# Mutating a minibinder against aspartokinase

The target was a bacterial aspartokinase.

Target sequence: MRYKVKLRVLSSFEELTDEAGTLVCDEEDIMESNAVAGVAYSRDEAKMTLTSVADRPGIAAAIFGPLAEAGVNVDMIVQNISEEGRTDMTFSCPNDQVLRAERAMAEAKARGDISFDDLVTDQGVAKVSVVGIGMRSHAGVAAQMFKALAAENVNIKVITTSEIKISVLIDRKYMELAVQALHDAFGLEKTAA

Starting binder: SIYYDKDISEDAKEAAEAFAAYAENNTDLDDKAYYIGKDENGQDVFLAAERKDGKLVVRAWVR

The predicted pose of the binder on its target:
């Protein structure tokens, strides 16, 4: 078995760092449709990846503890499937916190608290989320989301899911296109400009 | 190709197919297991993509 399922224990951080978006549906519409109630987005995001991290007990605390102490608002955490005791760790944060995150990780590495090869940063991403209270089938919603974004050739860089939303990181230049495509796909009323 | 767990639901199959079609030309999602939420039967659904000899392999399973 080469694949390990990553536990989403860190999805609560996503709720703490939530966004500017518009919920356009009444509660009754949500219950009747089992559908997305709105699309949320955040333009000001960076994707940061620690490559080849030594995958040992306590790795998450060793990475995200120092980031929290440095005031970095970490979101959208994804870990690669481990190979030979090494893994990649990806997270998002606001663009204006990237330098703090870089310093915190360099200092943690210098102290010997974590081991990784590189910290790769992409500051050209946006977060787009579909939100629905009481979604009965996240898998069905995810399918529609993937189809809508694929139809517009929007590349998904990261996927995370919580009880009330499914979030993706995409290239920032496609954020408005993605938001429109998702609104259309889920039959939502367009947000007033 | 898509490899399904034997207990996979219809919504999870649809999600896996959409994920696979998307991932055909997009490698950013490779080598990670993604939790995409519950299906219509209340089971937790997971997706993963990898390349074997340059060909996309998608796995979908439930817990």
């Amino acid at each position: 078995m080469r694949y390990k399922v990553k536990l989403r224990v860190l999805s609560s951080f996503e709720e703490l760092t939530d966004e500017a978006g518009t919920l356009v549906c009444d509660e009754e519409d949500i219950m009747e449709s089992n559908a997305v109630a709105g699309v949320a987005y955040s333009r000001d995001e960076a994707k940061m990846t620690l490559t080849s991290v030594a995958d040992r007990p306590g790795i998450a605390a060793a990475i995200f503890g120092p980031l929290a102490e440095a005031g970095v608002n970490v979101d959208m955490i994804v870990q690669n499937i481990s190979e030979e005791g090494r893994t990649d760790m990806t997270f998002s944060c606001p663009n204006d916190q990237v330098l703090r995150a870089e310093r915190a990780m360099a200092e943690a590495k210098a102290r010997g608290d974590i081991s990784f090869d590189d910290l790769v940063t992409d500051q050209g991403v946006a977060k787009v989320s579909v939100v629905g209270i009481g979604m009965r089938s996240h898998a069905g919603v995810a399918a529609q989301m993937f189809k809508a974004l694929a139809a517009e050739n929007v590349n998904i860089k990261v996927i995370t899911t919580s009880e009330i939303k499914i979030s993706v990181l995409i290239d920032r230049k496609y954020m408005e296109l993605a938001v429109q495509a998702l609104h259309d796909a889920f039959g939502l009323e367009k947000t007033a400009a | 190709s898509i490899y399904y767990d034997k207990d996979i639901s219809e919504d999870a199959k649809e999600a896996a197919e959409a994920f696979a079609a998307y991932a055909e030309n997009n490698t950013d999602l490779d080598d990670k297991a993604y939790y995409i939420g519950k299906d219509e039967n209340g089971q937790d659904v997971f997706l993963a993509a990898e390349r074997k000899d340059g060909k996309l392999v998608v796995r979908a399973w439930v817990r």

All structures and binding outcomes here are computer predictions, not measurements.

## Round 1: Y34→L

According to the structural model, Y34→L greatly increased binding to the target. On the binder's second strand, tyrosine had rested against target V78 and I159, whereas the smaller leucine reached only I159. Binder Y22 gained contact with target F146, but other packing was lost, so the contacts did not readily explain the gain. This variant became the working design.

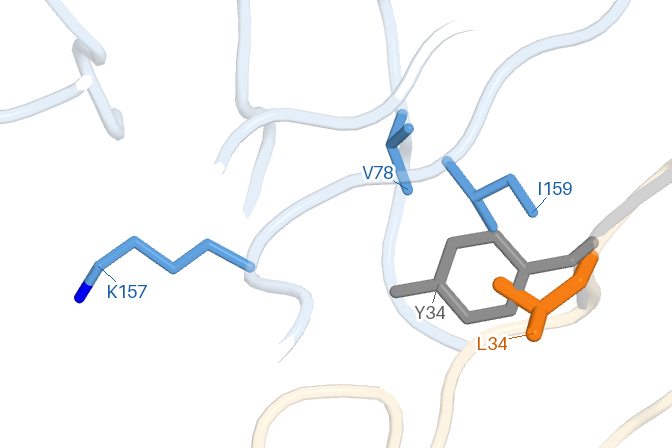
Y34→L, with the old side chain in gray, the new one in orange and target V78, K157 and I159 in blue. Each close-up shows one of several predicted models, with close polar atoms joined by dashes; the description keeps to bonds found in a majority of the models.

## Round 2: E14→D/A48→V

Introducing E14→D/A48→V into the binder lowered its predicted affinity. In the first helix, E14 had formed a salt bridge with target K147, which the shorter aspartate did not keep despite having the same charge. Valine on the third strand made fuller contact with target I81, while binder K38 lost a backbone hydrogen bond to target H138. The polar losses may have outweighed the added packing.

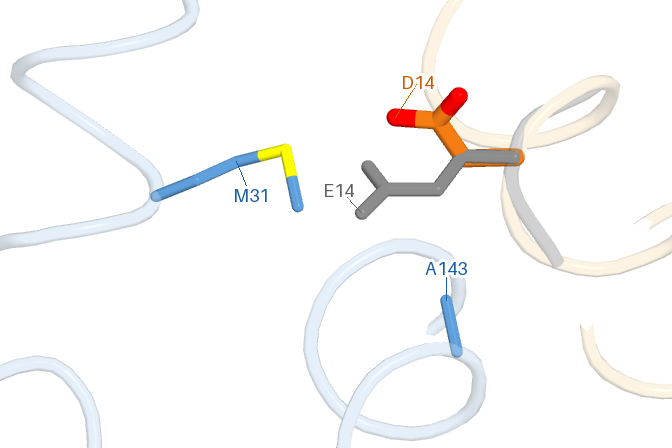
E14→D with target M31 and A143, the old binder superimposed on the new pose.

## Round 3: E14→N/D39→E

With E14→N/D39→E, recognition of the target was predicted to deteriorate sharply. Neutral asparagine gave up the salt bridge to target K147, and binder position 39 lost its faint contact with target S137 and A139. The neighbouring binder K38 also lost its backbone hydrogen bonds to target H138 and A139. Either mutation could have been responsible.

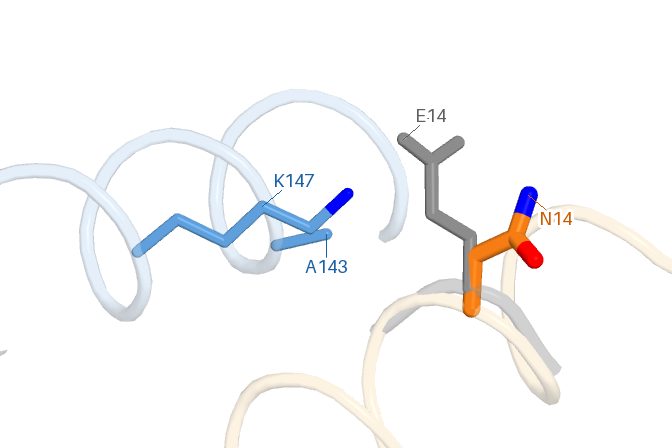
E14→N beside target A143 and K147.

## Round 4: L47→Q

For the L47→Q variant, modelled binding deteriorated severely. Leucine on the third strand had lain against target F146, and with glutamine the binder could not be placed reliably. A polar amide was probably a poor substitute for a hydrocarbon side chain beside that aromatic ring, although an effect on the binder's own fold was also possible.

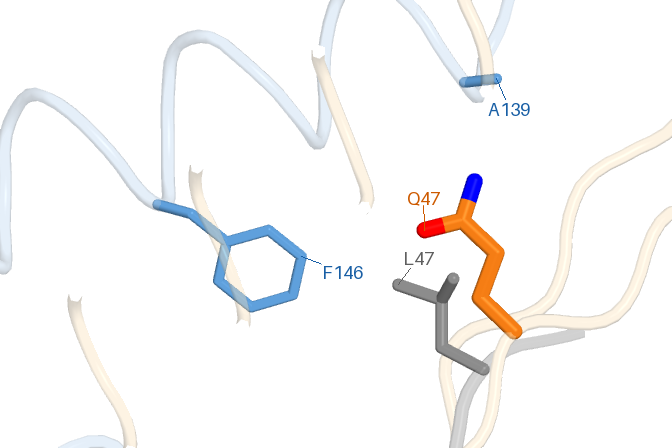
L47→Q near target A139 and F146, the variant superimposed on the earlier design's pose.

## Round 5: T27→H/K32→I

The prediction for T27→H/K32→I was much worse binding. Binder loop position 27 made no lasting target contact before or after. Isoleucine at 32 preserved the packing against target V78 and N80, but its side chain could not replace lysine's hydrogen bond to N80. That loss may have mattered, or histidine may have disturbed the loop.

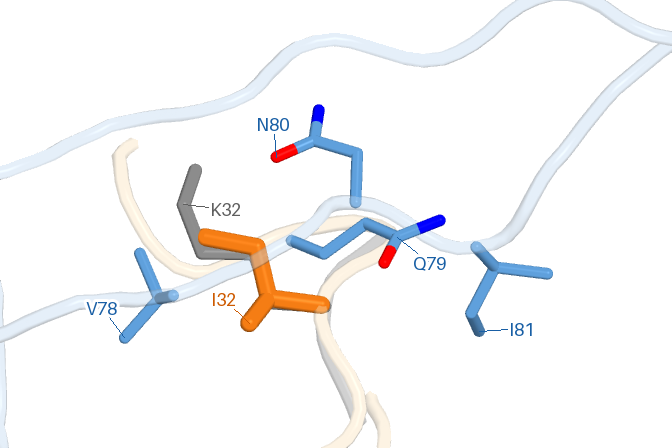
K32→I with target V78, Q79, N80 and I81.

## Round 6: F19→L

In the model, F19→L greatly decreased binding to the target. Leucine in the first helix still touched target F146, and binder A18 gained contact with it too. However, binder Y22 lost F146 and binder A15 lost target A139, suggesting that the larger aromatic ring had helped to seat the helix.

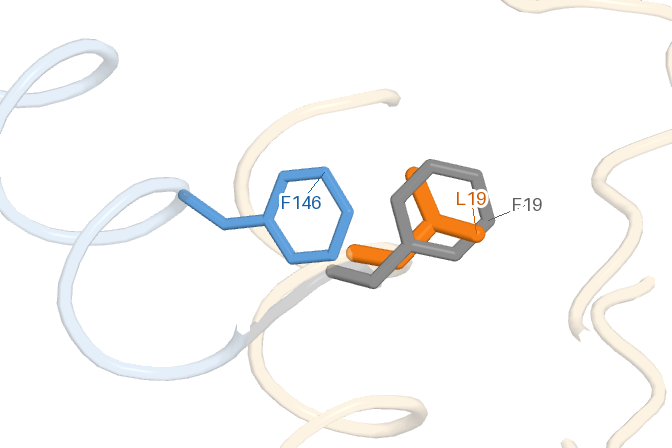
F19→L beside target F146.

## Round 7: Y22→N/L34→Y

Introducing Y22→N/L34→Y raised the binder's predicted affinity. In the first helix, Y22 had lain against target F146, A150 and I156, with hydrogen bonds to N155 and the I156 backbone. The compact asparagine gave up much of that packing but bonded to the backbone of both target V154 and I156, a role well suited to an amide. The restored Y34 covered target V78, V158 and I159.

This variant became the working design. Because L34→Y undid the first mutation, it differed from the starting binder only at position 22, so its advantage over the start belonged to asparagine.

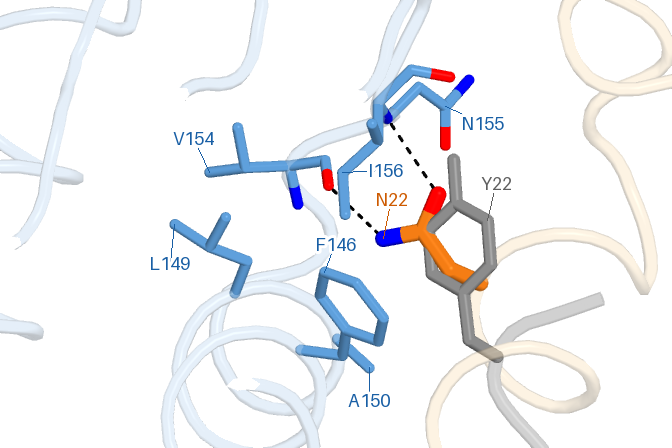
Y22→N among target F146, L149, A150, V154, N155 and I156.

## Round 8: N26→S/G37→Y

Once N26→S/G37→Y was made, computed recognition of the target deteriorated greatly. Binder loop residue N26 had touched target N155 and bonded to the I156 backbone, while G37 on the second strand had only brushed target H138 and T161. No dependable pose emerged for the variant. Serine may have been too short for the bond, or tyrosine too bulky for a glycine site.

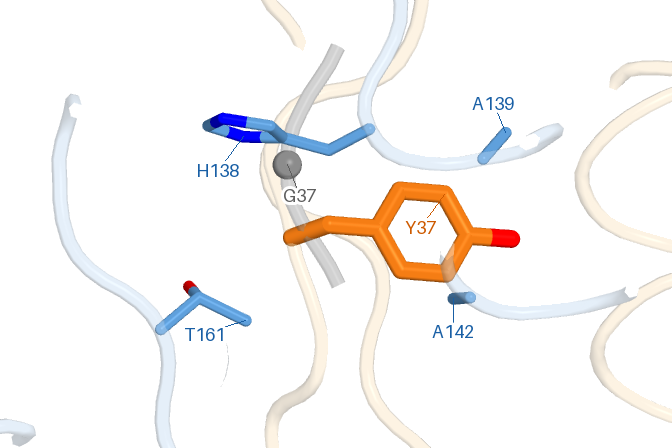
G37→Y with target H138, A139, A142 and T161.

## Round 9: L29→E

For the L29→E variant, predicted binding fell steeply. This loop leucine had nestled against target I156 and I159, whereas glutamate found no stable partner. New contacts from binder A33 and Y34 came with losses at D28, K32 and I36. The likely problem was placing a charge where two isoleucines offered a hydrophobic surface.

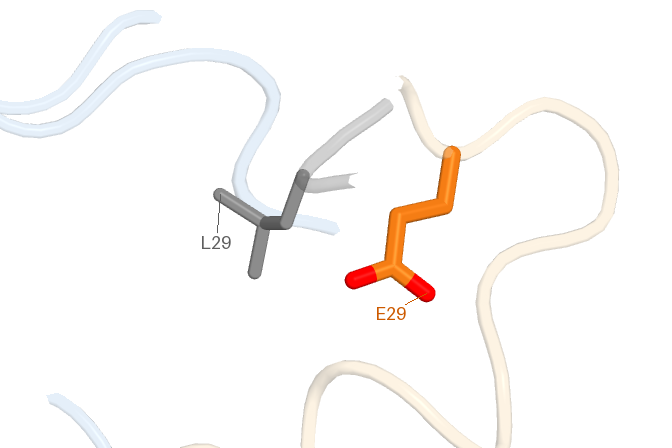
L29→E, with the old binder superimposed on the new pose.

## Round 10: D28→S

The call for D28→S was no real difference in predicted binding. Serine in the binder's loop still touched target K157 but could not form aspartate's salt bridge with it. That charge pair seemed to contribute little, as often happens where water competes for both partners. The working design kept D28.

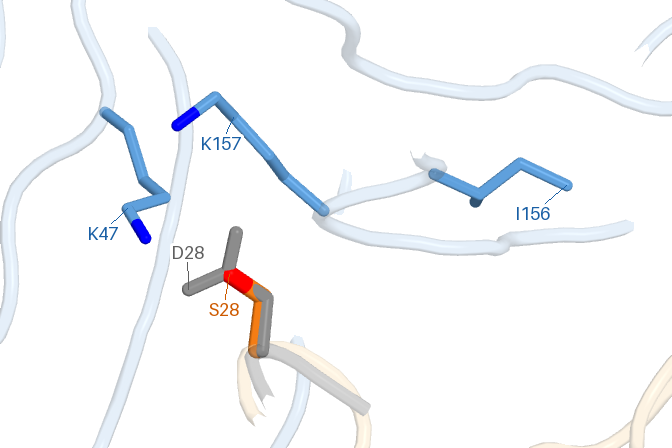
D28→S near target K47, I156 and K157.

## Round 11: N26→I/K38→F

According to the model, N26→I/K38→F strongly decreased binding. Phenylalanine on the second strand retained the backbone bonds to target H138 and A139 and added packing against R136, S137 and H138. Isoleucine at 26 still touched target N155 but lost the hydrogen bond to the I156 backbone. That loss was a plausible cause, although the two mutations were not separated.

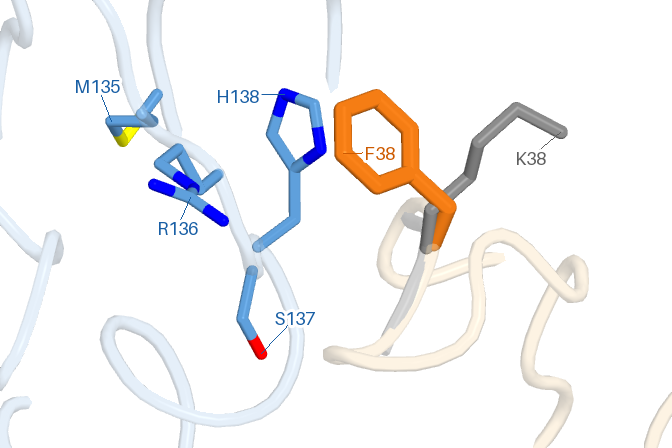
K38→F with target M135, R136, S137 and H138.

## Round 12: G37→D/K38→L

Introducing G37→D/K38→L sharply lowered the expected affinity. This stretch of the binder's second strand had been tied to target H138 and A139 through the backbone of K38. The variant's placement was too uncertain to give new contacts. Leucine can in principle make the same backbone bonds, so replacing glycine with a charged residue was one suspect, though an unproven one.

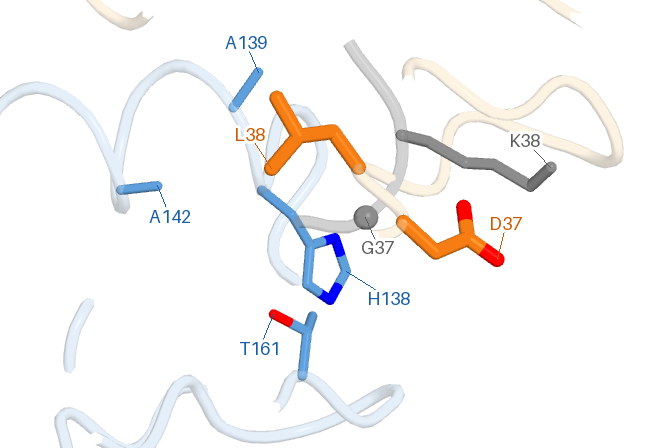
G37→D/K38→L near target H138, A139, A142 and T161, the variant superimposed on the earlier design's pose.

## Round 13: A12→E/N26→S

With A12→E/N26→S, recognition was predicted to deteriorate markedly. Binder position 12, in the first helix, only grazed target A139 with either side chain. Serine at 26 lost the bond to the target I156 backbone and most of the contact with N155. Hydrogen bonds from binder D11 to target S137 and from binder K38 to target A139 also disappeared, so the disruption extended beyond the mutated sites.

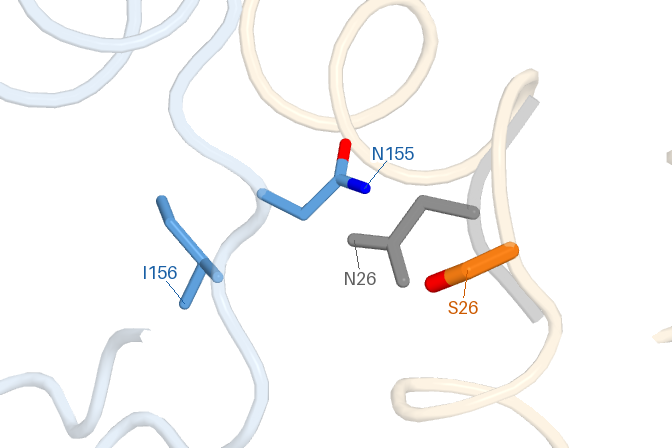
N26→S beside target N155 and I156.

## Round 14: N22→F/Y34→L

For the N22→F/Y34→L variant, computed binding deteriorated. Phenylalanine spread over target F146, A150, N155 and I156 but could not make asparagine's hydrogen bonds, and binder N26 lost its own bond to the target backbone. Leucine at 34 kept only target I159. Y34→L had helped in round 1, but that did not guarantee a gain alongside a different residue at 22.

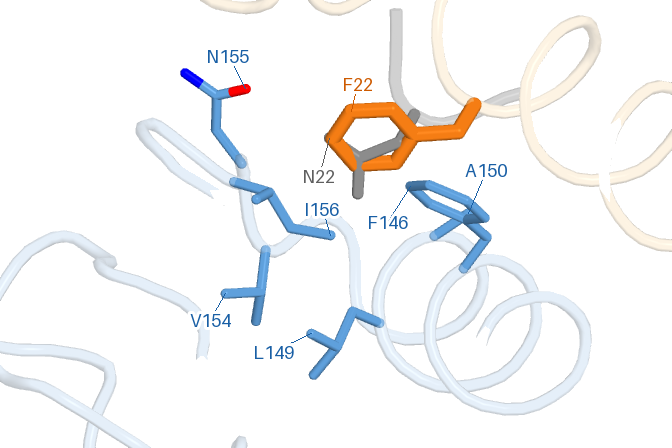
N22→F among target F146, L149, A150, V154, N155 and I156.

## Round 15: N22→I/N26→Y

The prediction for N22→I/N26→Y was worse binding. Isoleucine lay against target F146, A150 and I156, and tyrosine against target N155. Both positions thus stayed at the interface, but neither kept its hydrogen bonding to the backbone of the target loop, which probably accounted for the decline.

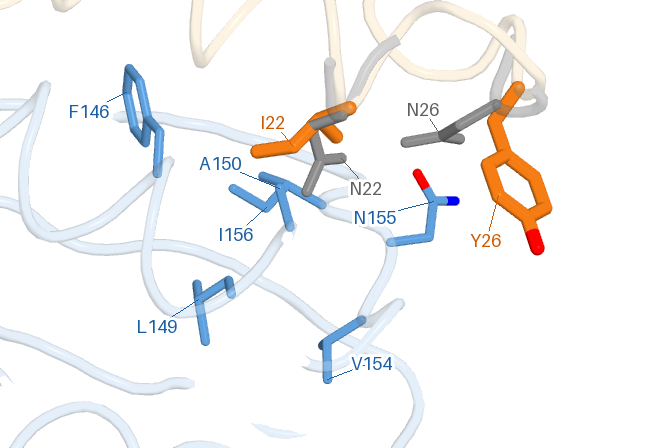
N22→I/N26→Y with target F146, L149, A150, V154, N155 and I156.

## Round 16: N22→I

In the structural model, N22→I alone decreased binding. It again exchanged bonds to the target V154 and I156 backbone for contact with F146 and A150, and binder Y34 lost target V158. This single mutation supported the inference that polar bonding was worth more here than extra hydrophobic surface.

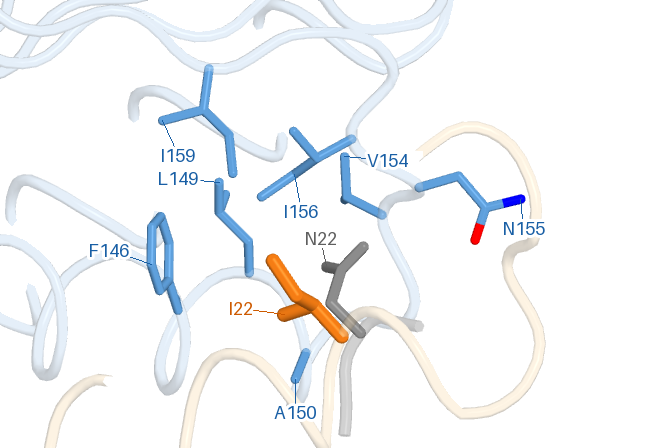
N22→I with nearby target residues, including F146, A150, V154 and I156.

## Round 17: N26→Y

Introducing N26→Y alone greatly lowered predicted affinity. Tyrosine bonded through its own backbone to target N155, but the bond to target I156 was gone, and binder L29 lost target I159. The penalty was larger than when N22→I accompanied it, a reminder that the effects of nearby mutations need not add up.

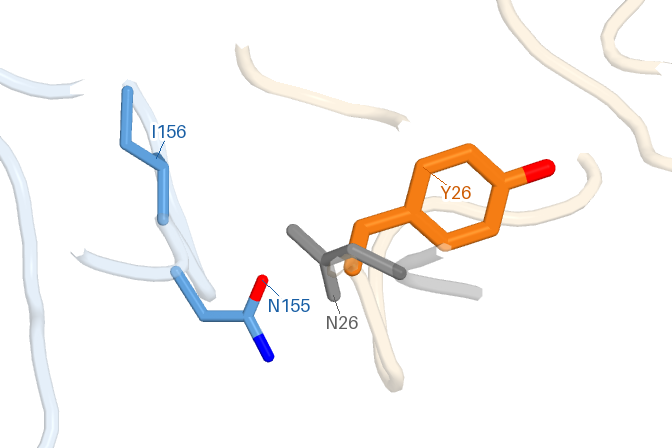
N26→Y beside target N155 and I156.

## Round 18: D28→E/D31→G

With D28→E/D31→G, recognition was expected to continue essentially unaltered. In the binder's loop, the longer glutamate formed salt bridges with target K47 as well as K157. Glycine made a backbone hydrogen bond with target I81, which D31 had only skimmed, and binder A33 gained contact there too. The extra contacts brought no clear benefit, and the mutations were not kept.

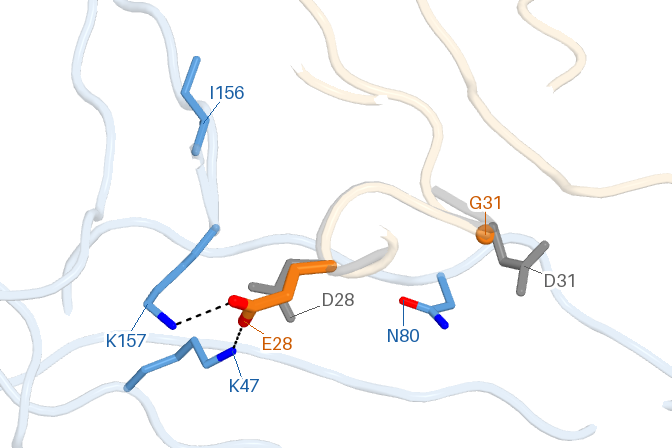
D28→E/D31→G with target K47, N80, I156 and K157.

## The final design

The best design was the one from round 7. Its only net mutation was Y22→N, and it was predicted to bind far better than the start, with a confidently modelled interface.

Final binder: SIYYDKDISEDAKEAAEAFAANAENNTDLDDKAYYIGKDENGQDVFLAAERKDGKLVVRAWVR

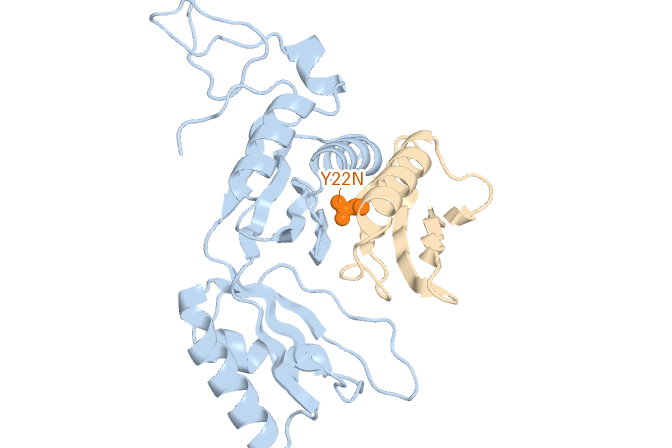
The final complex, with the target in pale blue, the binder in pale orange and the Y22→N side chain as orange spheres.

## What this target wants from a binder

The predictions favored asparagine at binder positions 22 and 26, where small amides could bond to the backbone of the target loop from V154 to I156. Variants with aromatic or branched hydrophobic residues at 22 fared worse despite broader packing. So did every variant that replaced N26, although only tyrosine was tested alone there.

Beside this polar site, the predictions favored hydrophobic side chains: binder F19 against target F146 and I159, binder L29 against target I156 and I159, and leucine at binder position 47. Shrinking the first to leucine, charging the second or making the third polar each carried a large predicted cost. At binder position 34, both leucine and tyrosine reached target I159. Leucine was preferred alongside Y22 but was never tested with N22.

Binder Y35 and K38 supplied backbone hydrogen bonds, the former to target T161 and the latter to H138 and A139, while binder D11 bonded to target S137. Variants replacing binder E14, K32, G37 or K38 all did worse, so these residues seemed safest left alone, though the evidence came only from paired mutations. Binder positions 28 and 31 tolerated the changes tried, and neither removing nor adding a salt bridge there made a clear difference. Overall, the predictions favored preserving hydrogen bonds to the target's backbone, and the hydrophobic packing beside them, over simply adding contacts.